Researcher: The target is the bacterial translational regulator CsrA: MLVLSRKVNEKIVIDGGIVLTVVKIEGGQVRIGIEAPGHVKIYREELLVKQTADRHAEPALAGV

The starting minibinder is: GAKIKNVNVIINLKKKEVKAVVEPGKPSEDTRTVEFDFDVNKLPIDEETGYRVETVYLIDPDGNVTIIKFIFIYDDSESHQ

Predicted starting complex, target first:
Amino acid sequence: MLVLSRKVNEKIVIDGGIVLTVVKIEGGQVRIGIEAPGHVKIYREELLVKQTADRHAEPALAGV
Amino acid sequence: GAKIKNVNVIINLKKKEVKAVVEPGKPSEDTRTVEFDFDVNKLPIDEETGYRVETVYLIDPDGNVTIIKFIFIYDDSESHQ
Repeated sequence: MLVLSRKVNEKIVIDGGIVLTVVKIEGGQVRIGIEAPGHVKIYREELLVKQTADRHAEPALAGV
Repeated sequence: GAKIKNVNVIINLKKKEVKAVVEPGKPSEDTRTVEFDFDVNKLPIDEETGYRVETVYLIDPDGNVTIIKFIFIYDDSESHQ
């Protein structure tokens, strides 16, 4: 376990081939980039919770 | 046999600094990148801390899960005391 300190646009490289980047922070708007191996599925919890609560649920993975 | 990993990422909105407690690694081959845009003011509030949080799940074909919790703070003069 390591404590890393980064700035916007700096990469955080995590075990499992995962790379995180905070791309932008502007007025409450935040953009985050997640790089992962191609076989890994990436889901936001918001989409998972909405899927459970709504039977006409949207696809779990936006922009894929 | 699924394993679950938790990763906490603390984002200071005022200072624009990011701190994470991680197991360090190396980038893999054959990766892809996705980008997410958040309006922090619309994120759920974690009741224990009072901060806005966003959780992202990474799931491989074997069912192993990495849970990344992004915790958003607006730390100012009061917190440096």

Modeller: All structures and binding changes here are computed, not measured, and reflect how a prediction rates each variant's interface.

Researcher: What do the binder edits K19L and D60L do?

Modeller: Lys19 only grazes target Leu4 and Ser5, as Asp60 does target His39 and Val40. Predicted binding is unchanged, so the starting design stays. Leu19 rests against target Val3 and Ser5 while Leu60 remains peripheral, apparently adding little.

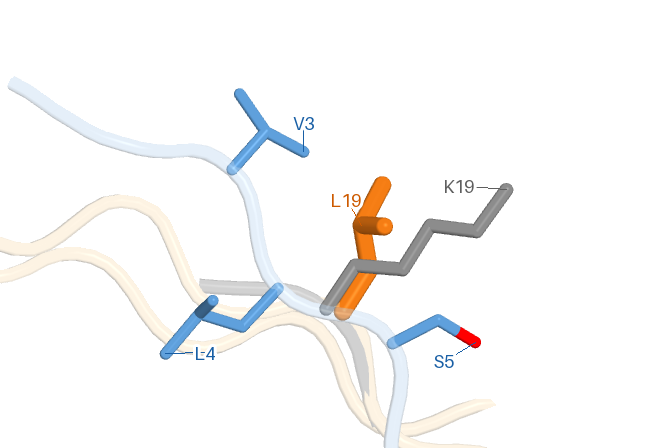
K19L beside target Val3, Leu4 and Ser5, with the old side chain gray, the new orange and target residues blue. Only one of the repeated predictions is pictured each time, with dashes for its possible hydrogen bonds; the text follows the consensus of the predictions, so the two can differ.

Researcher: And K5R with E54D?

Modeller: Lys5 forms a salt bridge with target Asp15; Glu54 forms one with target Arg44 but lies near target Glu46. The modelled interaction gets stronger, making this the running best. Both bridges persist, and the shorter Asp54 may ease repulsion from Glu46, though neither edit is isolated.

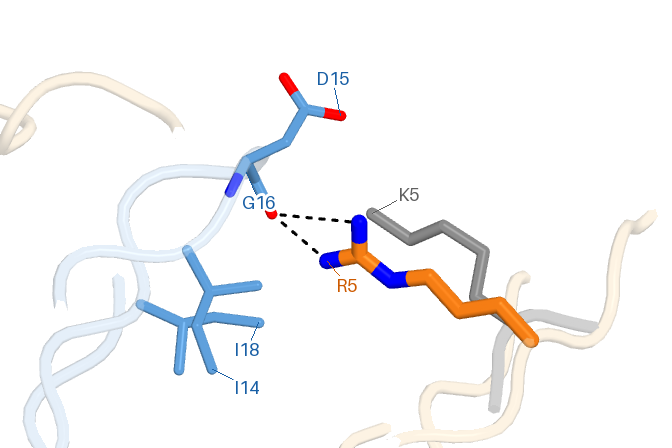
K5R beside target Ile14, Asp15, Gly16 and Ile18.

Researcher: What about T55Q and F72Q?

Modeller: Thr55 pairs backbones with target Glu45, and Phe72 leans on target Val30. Predicted binding is reduced. Gln55 keeps the pairing, but Gln72 hardly reaches Val30, suggesting a loss of hydrophobic cover.

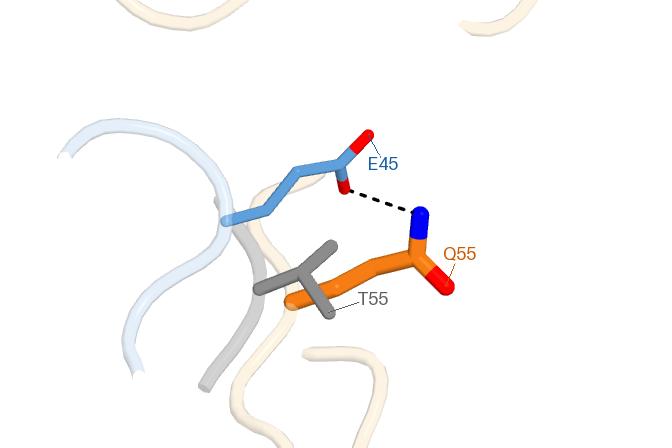
T55Q beside target Glu45.

Researcher: How do P27D and D54L fare?

Modeller: Pro27 contacts target Val13, and Asp54 bridges to target Arg44. The pair is predicted to be harmless but is not kept. Asp27 loses most of that contact, while Leu54 lies against Arg44, perhaps replacing charge attraction with packing.

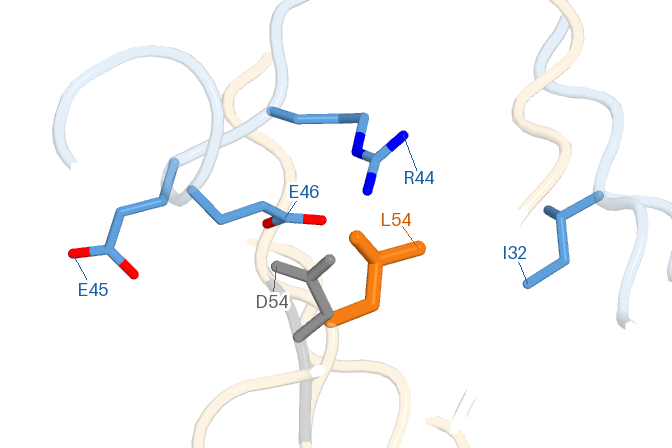
D54L near target Ile32, Arg44, Glu45 and Glu46.

Researcher: And K16H with I59M?

Modeller: Lys16 touches target Ile25; Ile59 pairs backbones with target Lys41 and contacts target Tyr43. Predicted binding holds level, and neither is retained. His16 still meets Ile25, and Met59 loses Tyr43 but keeps the pairing, which may matter more.

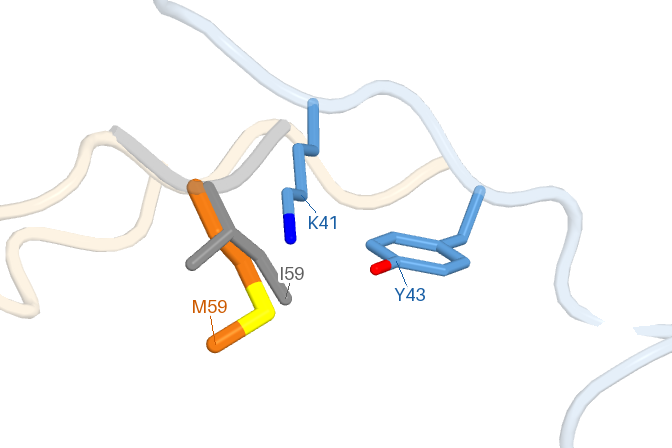
I59M beside target Lys41 and Tyr43.

Researcher: What comes of I10T and V21E?

Modeller: Ile10 has no lasting target contact, and Val21 touches target Met1. The modelled interaction is about the same, so the running best stands. Thr10 stays uninvolved, while Glu21 meets target Met1 and Val3, possibly through its nonpolar stem.

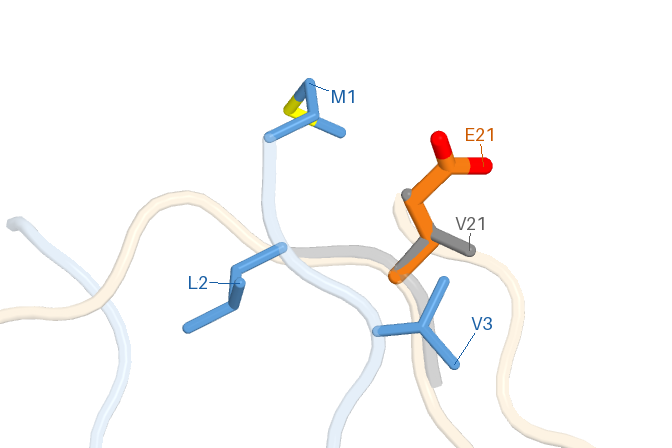
V21E beside target Met1, Leu2 and Val3.

Researcher: What about K19R and E23K?

Modeller: Lys19 contacts target Ser5, and Glu23 hydrogen-bonds to the backbones of target Met1 and Asp15. Predicted binding is unchanged, and both are dropped. Arg19 shifts to target Val3; Lys23 keeps the Asp15 bond, so the lost Met1 bond seems dispensable.

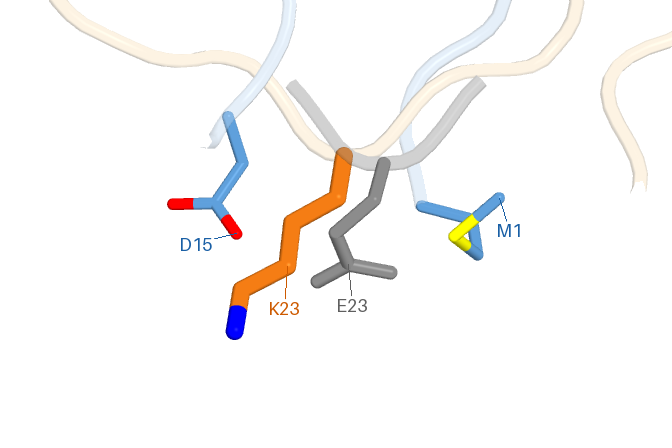
E23K beside target Met1 and Asp15.

Researcher: And I11W with D39E?

Modeller: Ile11 sits against target Val22 and Ile32, and Asp39 hydrogen-bonds to target Gln29. This variant is computed to be unfavorable. Glu39 keeps its bond, and Trp11 additionally reaches target Ile25 and Val30. However, binder Phe70 leaves target Leu20, so the bulky ring may disturb surrounding packing.

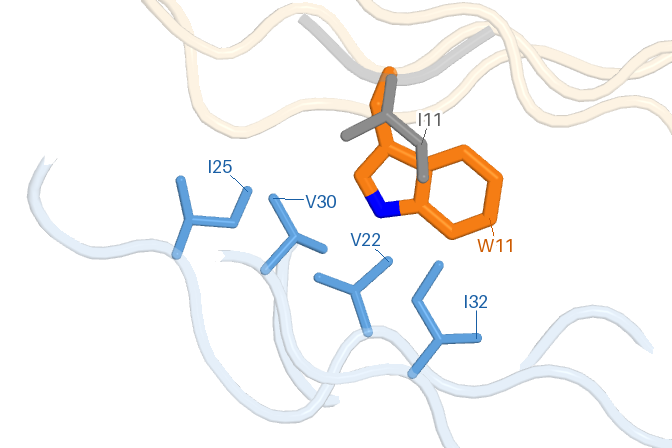
I11W among target Val22, Ile25, Val30 and Ile32.

Researcher: What happens with R5S, T55I and D60E?

Modeller: Arg5 bridges to target Asp15, Thr55 pairs with target Glu45, and Asp60 skims target His39 and Val40. The modelled interaction gets much weaker. No reliable pose emerges, so contacts cannot explain why, although serine cannot supply the salt bridge.

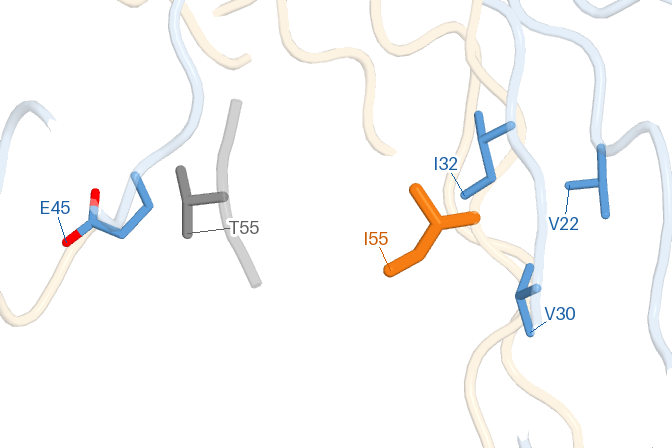
T55I overlaid on the earlier pose, with target Val22, Val30, Ile32 and Glu45.

Researcher: How about V22M and T66I?

Modeller: Binder Val22 nestles among target Leu4, Ile12 and Ile14, and Thr66 touches target Ile18. The pair is computed to be neutral and is set aside. Met22 keeps those partners, suggesting room for a flexible hydrophobe, while Ile66 makes only glancing contact.

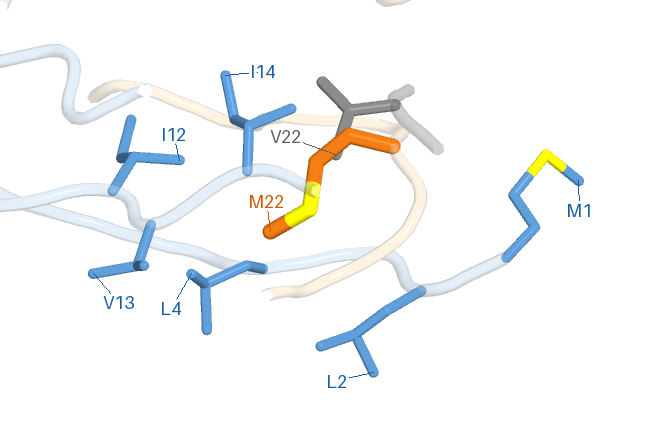
V22M among target Leu2, Leu4, Ile12 and Ile14.

Researcher: And L13Y, D30L and T33Q?

Modeller: Leu13 contacts target Ile25, Asp30 pairs backbones with target Gly38, and Thr33 brushes target Ile34 and Glu35. Predicted binding is unchanged, so none carries forward. Tyr13 moves onto target Gly27 and Gly28, perhaps an even trade, and the other two keep their contacts.

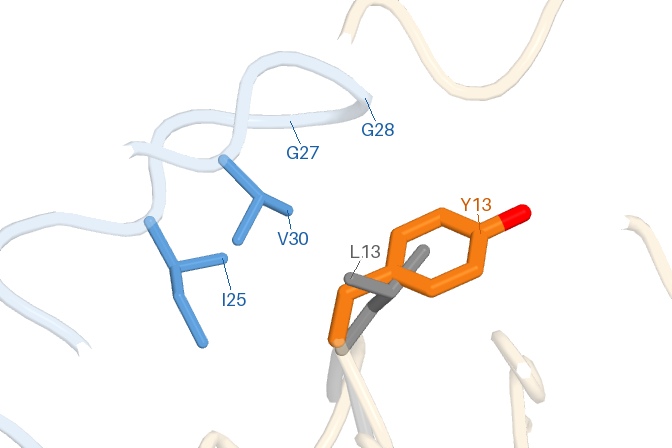
L13Y near target Ile25, Gly27, Gly28 and Val30.

Researcher: What do I11T and P61E do?

Modeller: Ile11 covers target Val22 and Ile32, while Pro61 meets target His39. Together the edits are predicted to be harmful. The pose shifts, with Thr11 pairing with target Leu2 and binder Arg5 losing its bridge, though Glu61 still meets His39. A smaller, polar residue 11 may anchor the hydrophobic patch poorly.

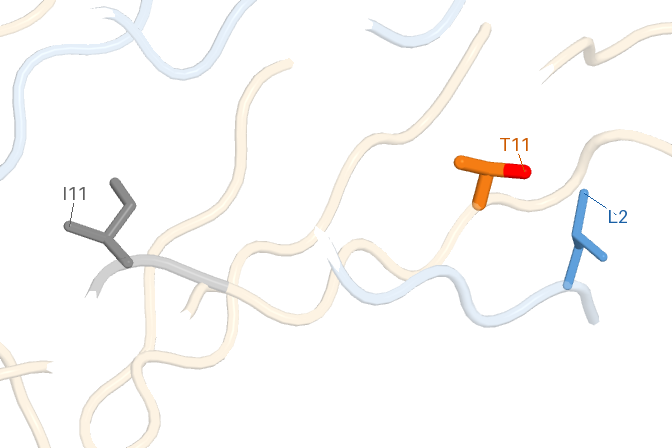
I11T beside target Leu2, with the old binder overlaid on the new pose.

Researcher: And V40E with L58H?

Modeller: Binder Val40 pairs backbones with target Gly28, and Leu58 rests on target Ile18 and Val40. The modelled interaction gets weaker. Those contacts survive, but binder Asp30 and Thr31 lose hydrogen bonds to the target. Polar histidine may suit this greasy site poorly, though Glu40 could contribute.

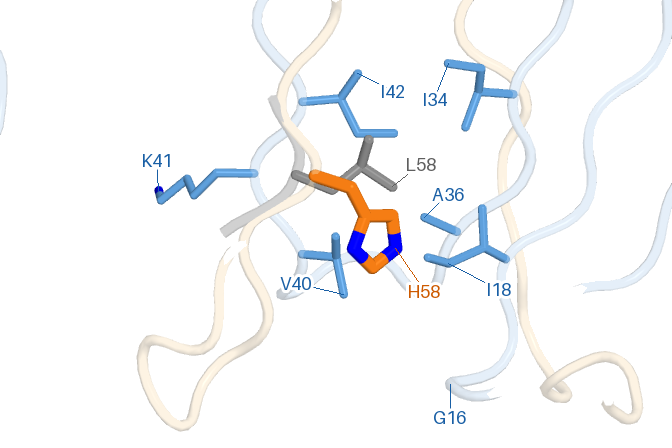
L58H among target Ile18, Ile34, Val40 and Ile42.

Researcher: What about A20Y and D30I?

Modeller: Ala20 and Asp30 pair backbones with target Leu4 and Gly38, respectively. Predicted binding is greatly reduced. Tyr20 keeps its bond and touches target Ile12, but binder Val22 loses target Leu4, and Ile30 loses its pairing. Crowding by tyrosine or loop strain from branched isoleucine could be responsible.

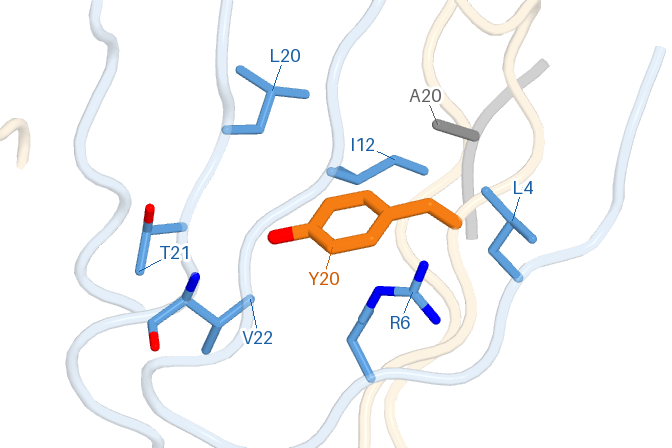
A20Y among target Leu4, Arg6, Ile12, Leu20 and Val22.

Researcher: How do E23D and E35D fare?

Modeller: Glu23 bonds to target Met1 and Asp15, and binder Glu35 lies against target Arg31. The shortening is predicted to be harmless and is not adopted. Asp23 keeps both bonds, while Asp35 gives up Arg31, apparently at little cost.

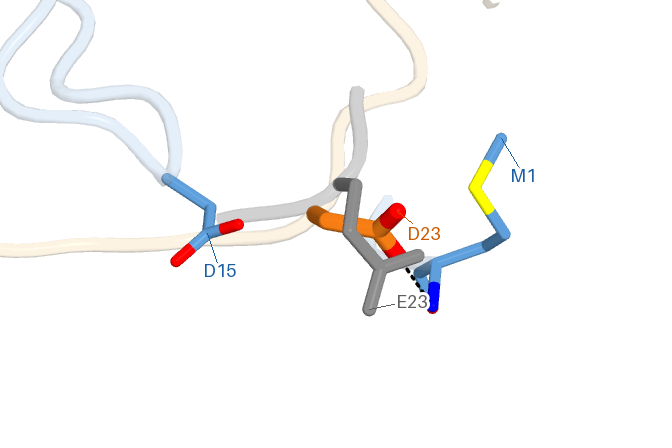
E23D beside target Met1 and Asp15.

Researcher: And A2P with E23P?

Modeller: Ala2 has no stable target contact, while Glu23 has those bonds to target Met1 and Asp15. Predicted binding is improved, and this becomes the running best. Pro23 fits against target Met1, Ile14 and Asp15, retaining the Asp15 backbone bond. It may stiffen the loop in a useful shape, though Pro2, still off the interface, could help indirectly.

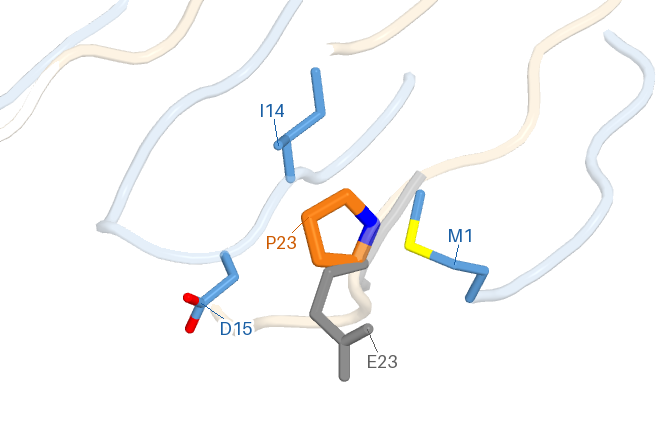
E23P beside target Met1, Ile14 and Asp15.

Researcher: What comes of A20P and E35M?

Modeller: Ala20 pairs with target Leu4, and binder Glu35 now only skirts target Val23 and Arg31 through Gly33. The variant is computed to be strongly unfavorable. Met35 contacts target Val23 and Gly33, but binder Pro20 and Val22 lose their backbone bonds to target Leu4 and Leu2. Proline lacks an amide hydrogen, so it probably breaks the strand pairing.

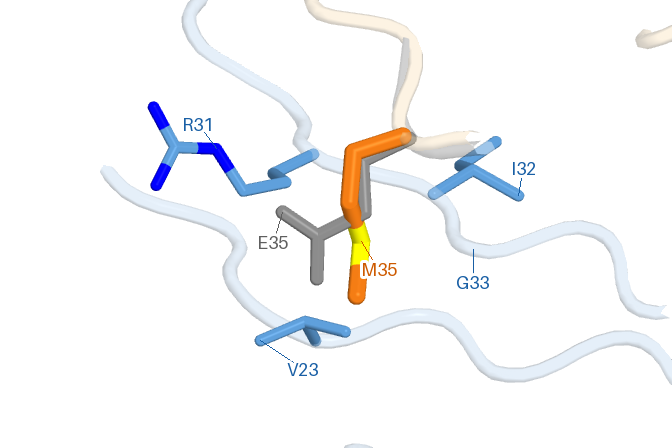
E35M near target Val23, Arg31, Ile32 and Gly33.

Researcher: What about V9I, K19I and E35F?

Modeller: Val9 scarcely reaches target Leu20, Lys19 contacts target Ser5, and binder Glu35 skirts that same patch. The combination is predicted to be helpful and becomes the running best. Ile9 now meets Leu20, Ile19 keeps Ser5, and Phe35 lies over target Arg31 and Gly33. Added nonpolar packing is the likely reason, though no single edit can be credited.

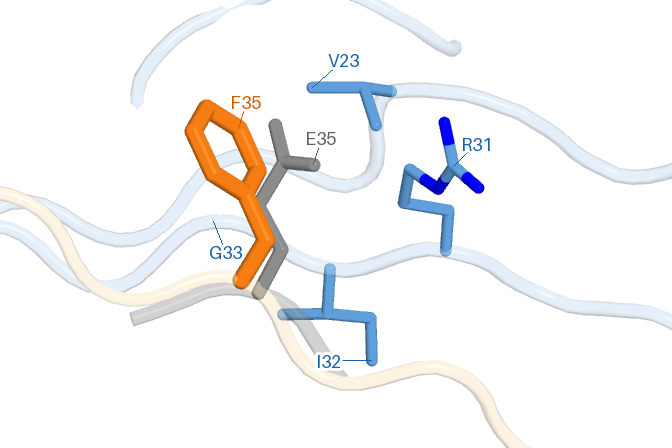
E35F near target Val23, Arg31, Ile32 and Gly33.

Researcher: And E17K with T66E?

Modeller: Glu17 grazes target Arg6 and Lys7, and Thr66 touches target Ile18. Predicted binding is unchanged, so neither is kept. Lys17 only brushes Arg6 and Glu66 loosens from Ile18, suggesting that both positions are peripheral.

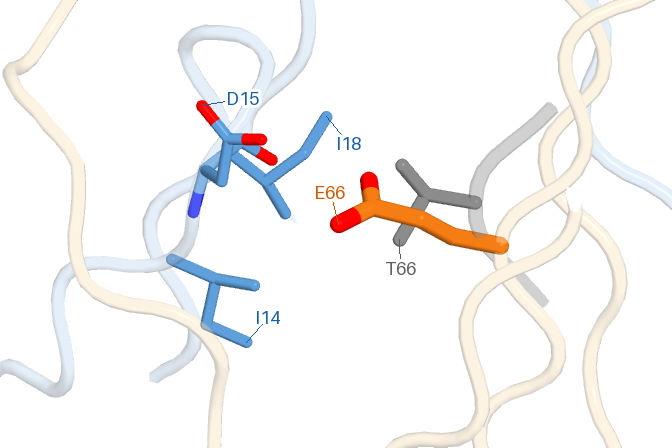
T66E near target Ile14, Asp15 and Ile18.

Researcher: Which design is best overall?

Modeller: The one carrying A2P, K5R, V9I, K19I, E23P, E35F and E54D, with a confidently modelled interface and predicted binding greatly improved over the start: GPKIRNVNIIINLKKKEVIAVVPPGKPSEDTRTVFFDFDVNKLPIDEETGYRVDTVYLIDPDGNVTIIKFIFIYDDSESHQ

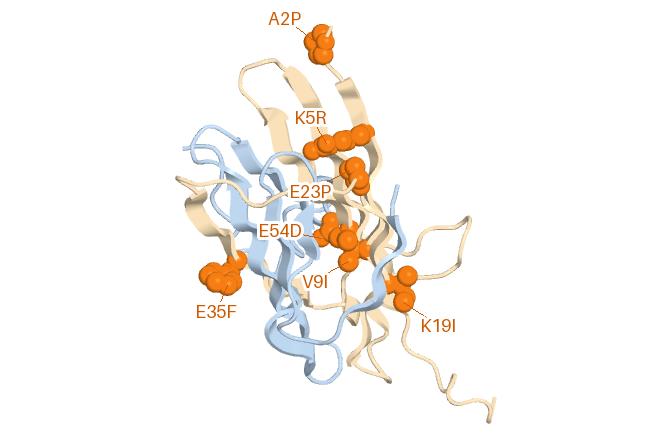
The final complex, target pale blue and binder pale orange, with side chains that differ from the start as orange spheres.

Researcher: What does this target want from a binder?

Modeller: The predictions favor extensive backbone pairing: binder residues 18, 20 and 22 along target Arg6, Leu4 and Leu2; the even positions 32 to 40 along target Ala36 to Gly28; and 55, 57 and 59 along target Glu45, Tyr43 and Lys41.

They also favor fitted hydrophobic side chains at binder positions 9, 11, 22, 35, 36, 38, 58, 70 and 72, a small residue at 20, and proline in the loop at 23. Binder Arg5 and Asp54 complement target Asp15 and Arg44.

They disfavor proline or a bulky ring at binder position 20, an oversized or polar residue at 11, and polar replacements at 58 and 72. Since every variant combines edits, these preferences for single positions remain inferences.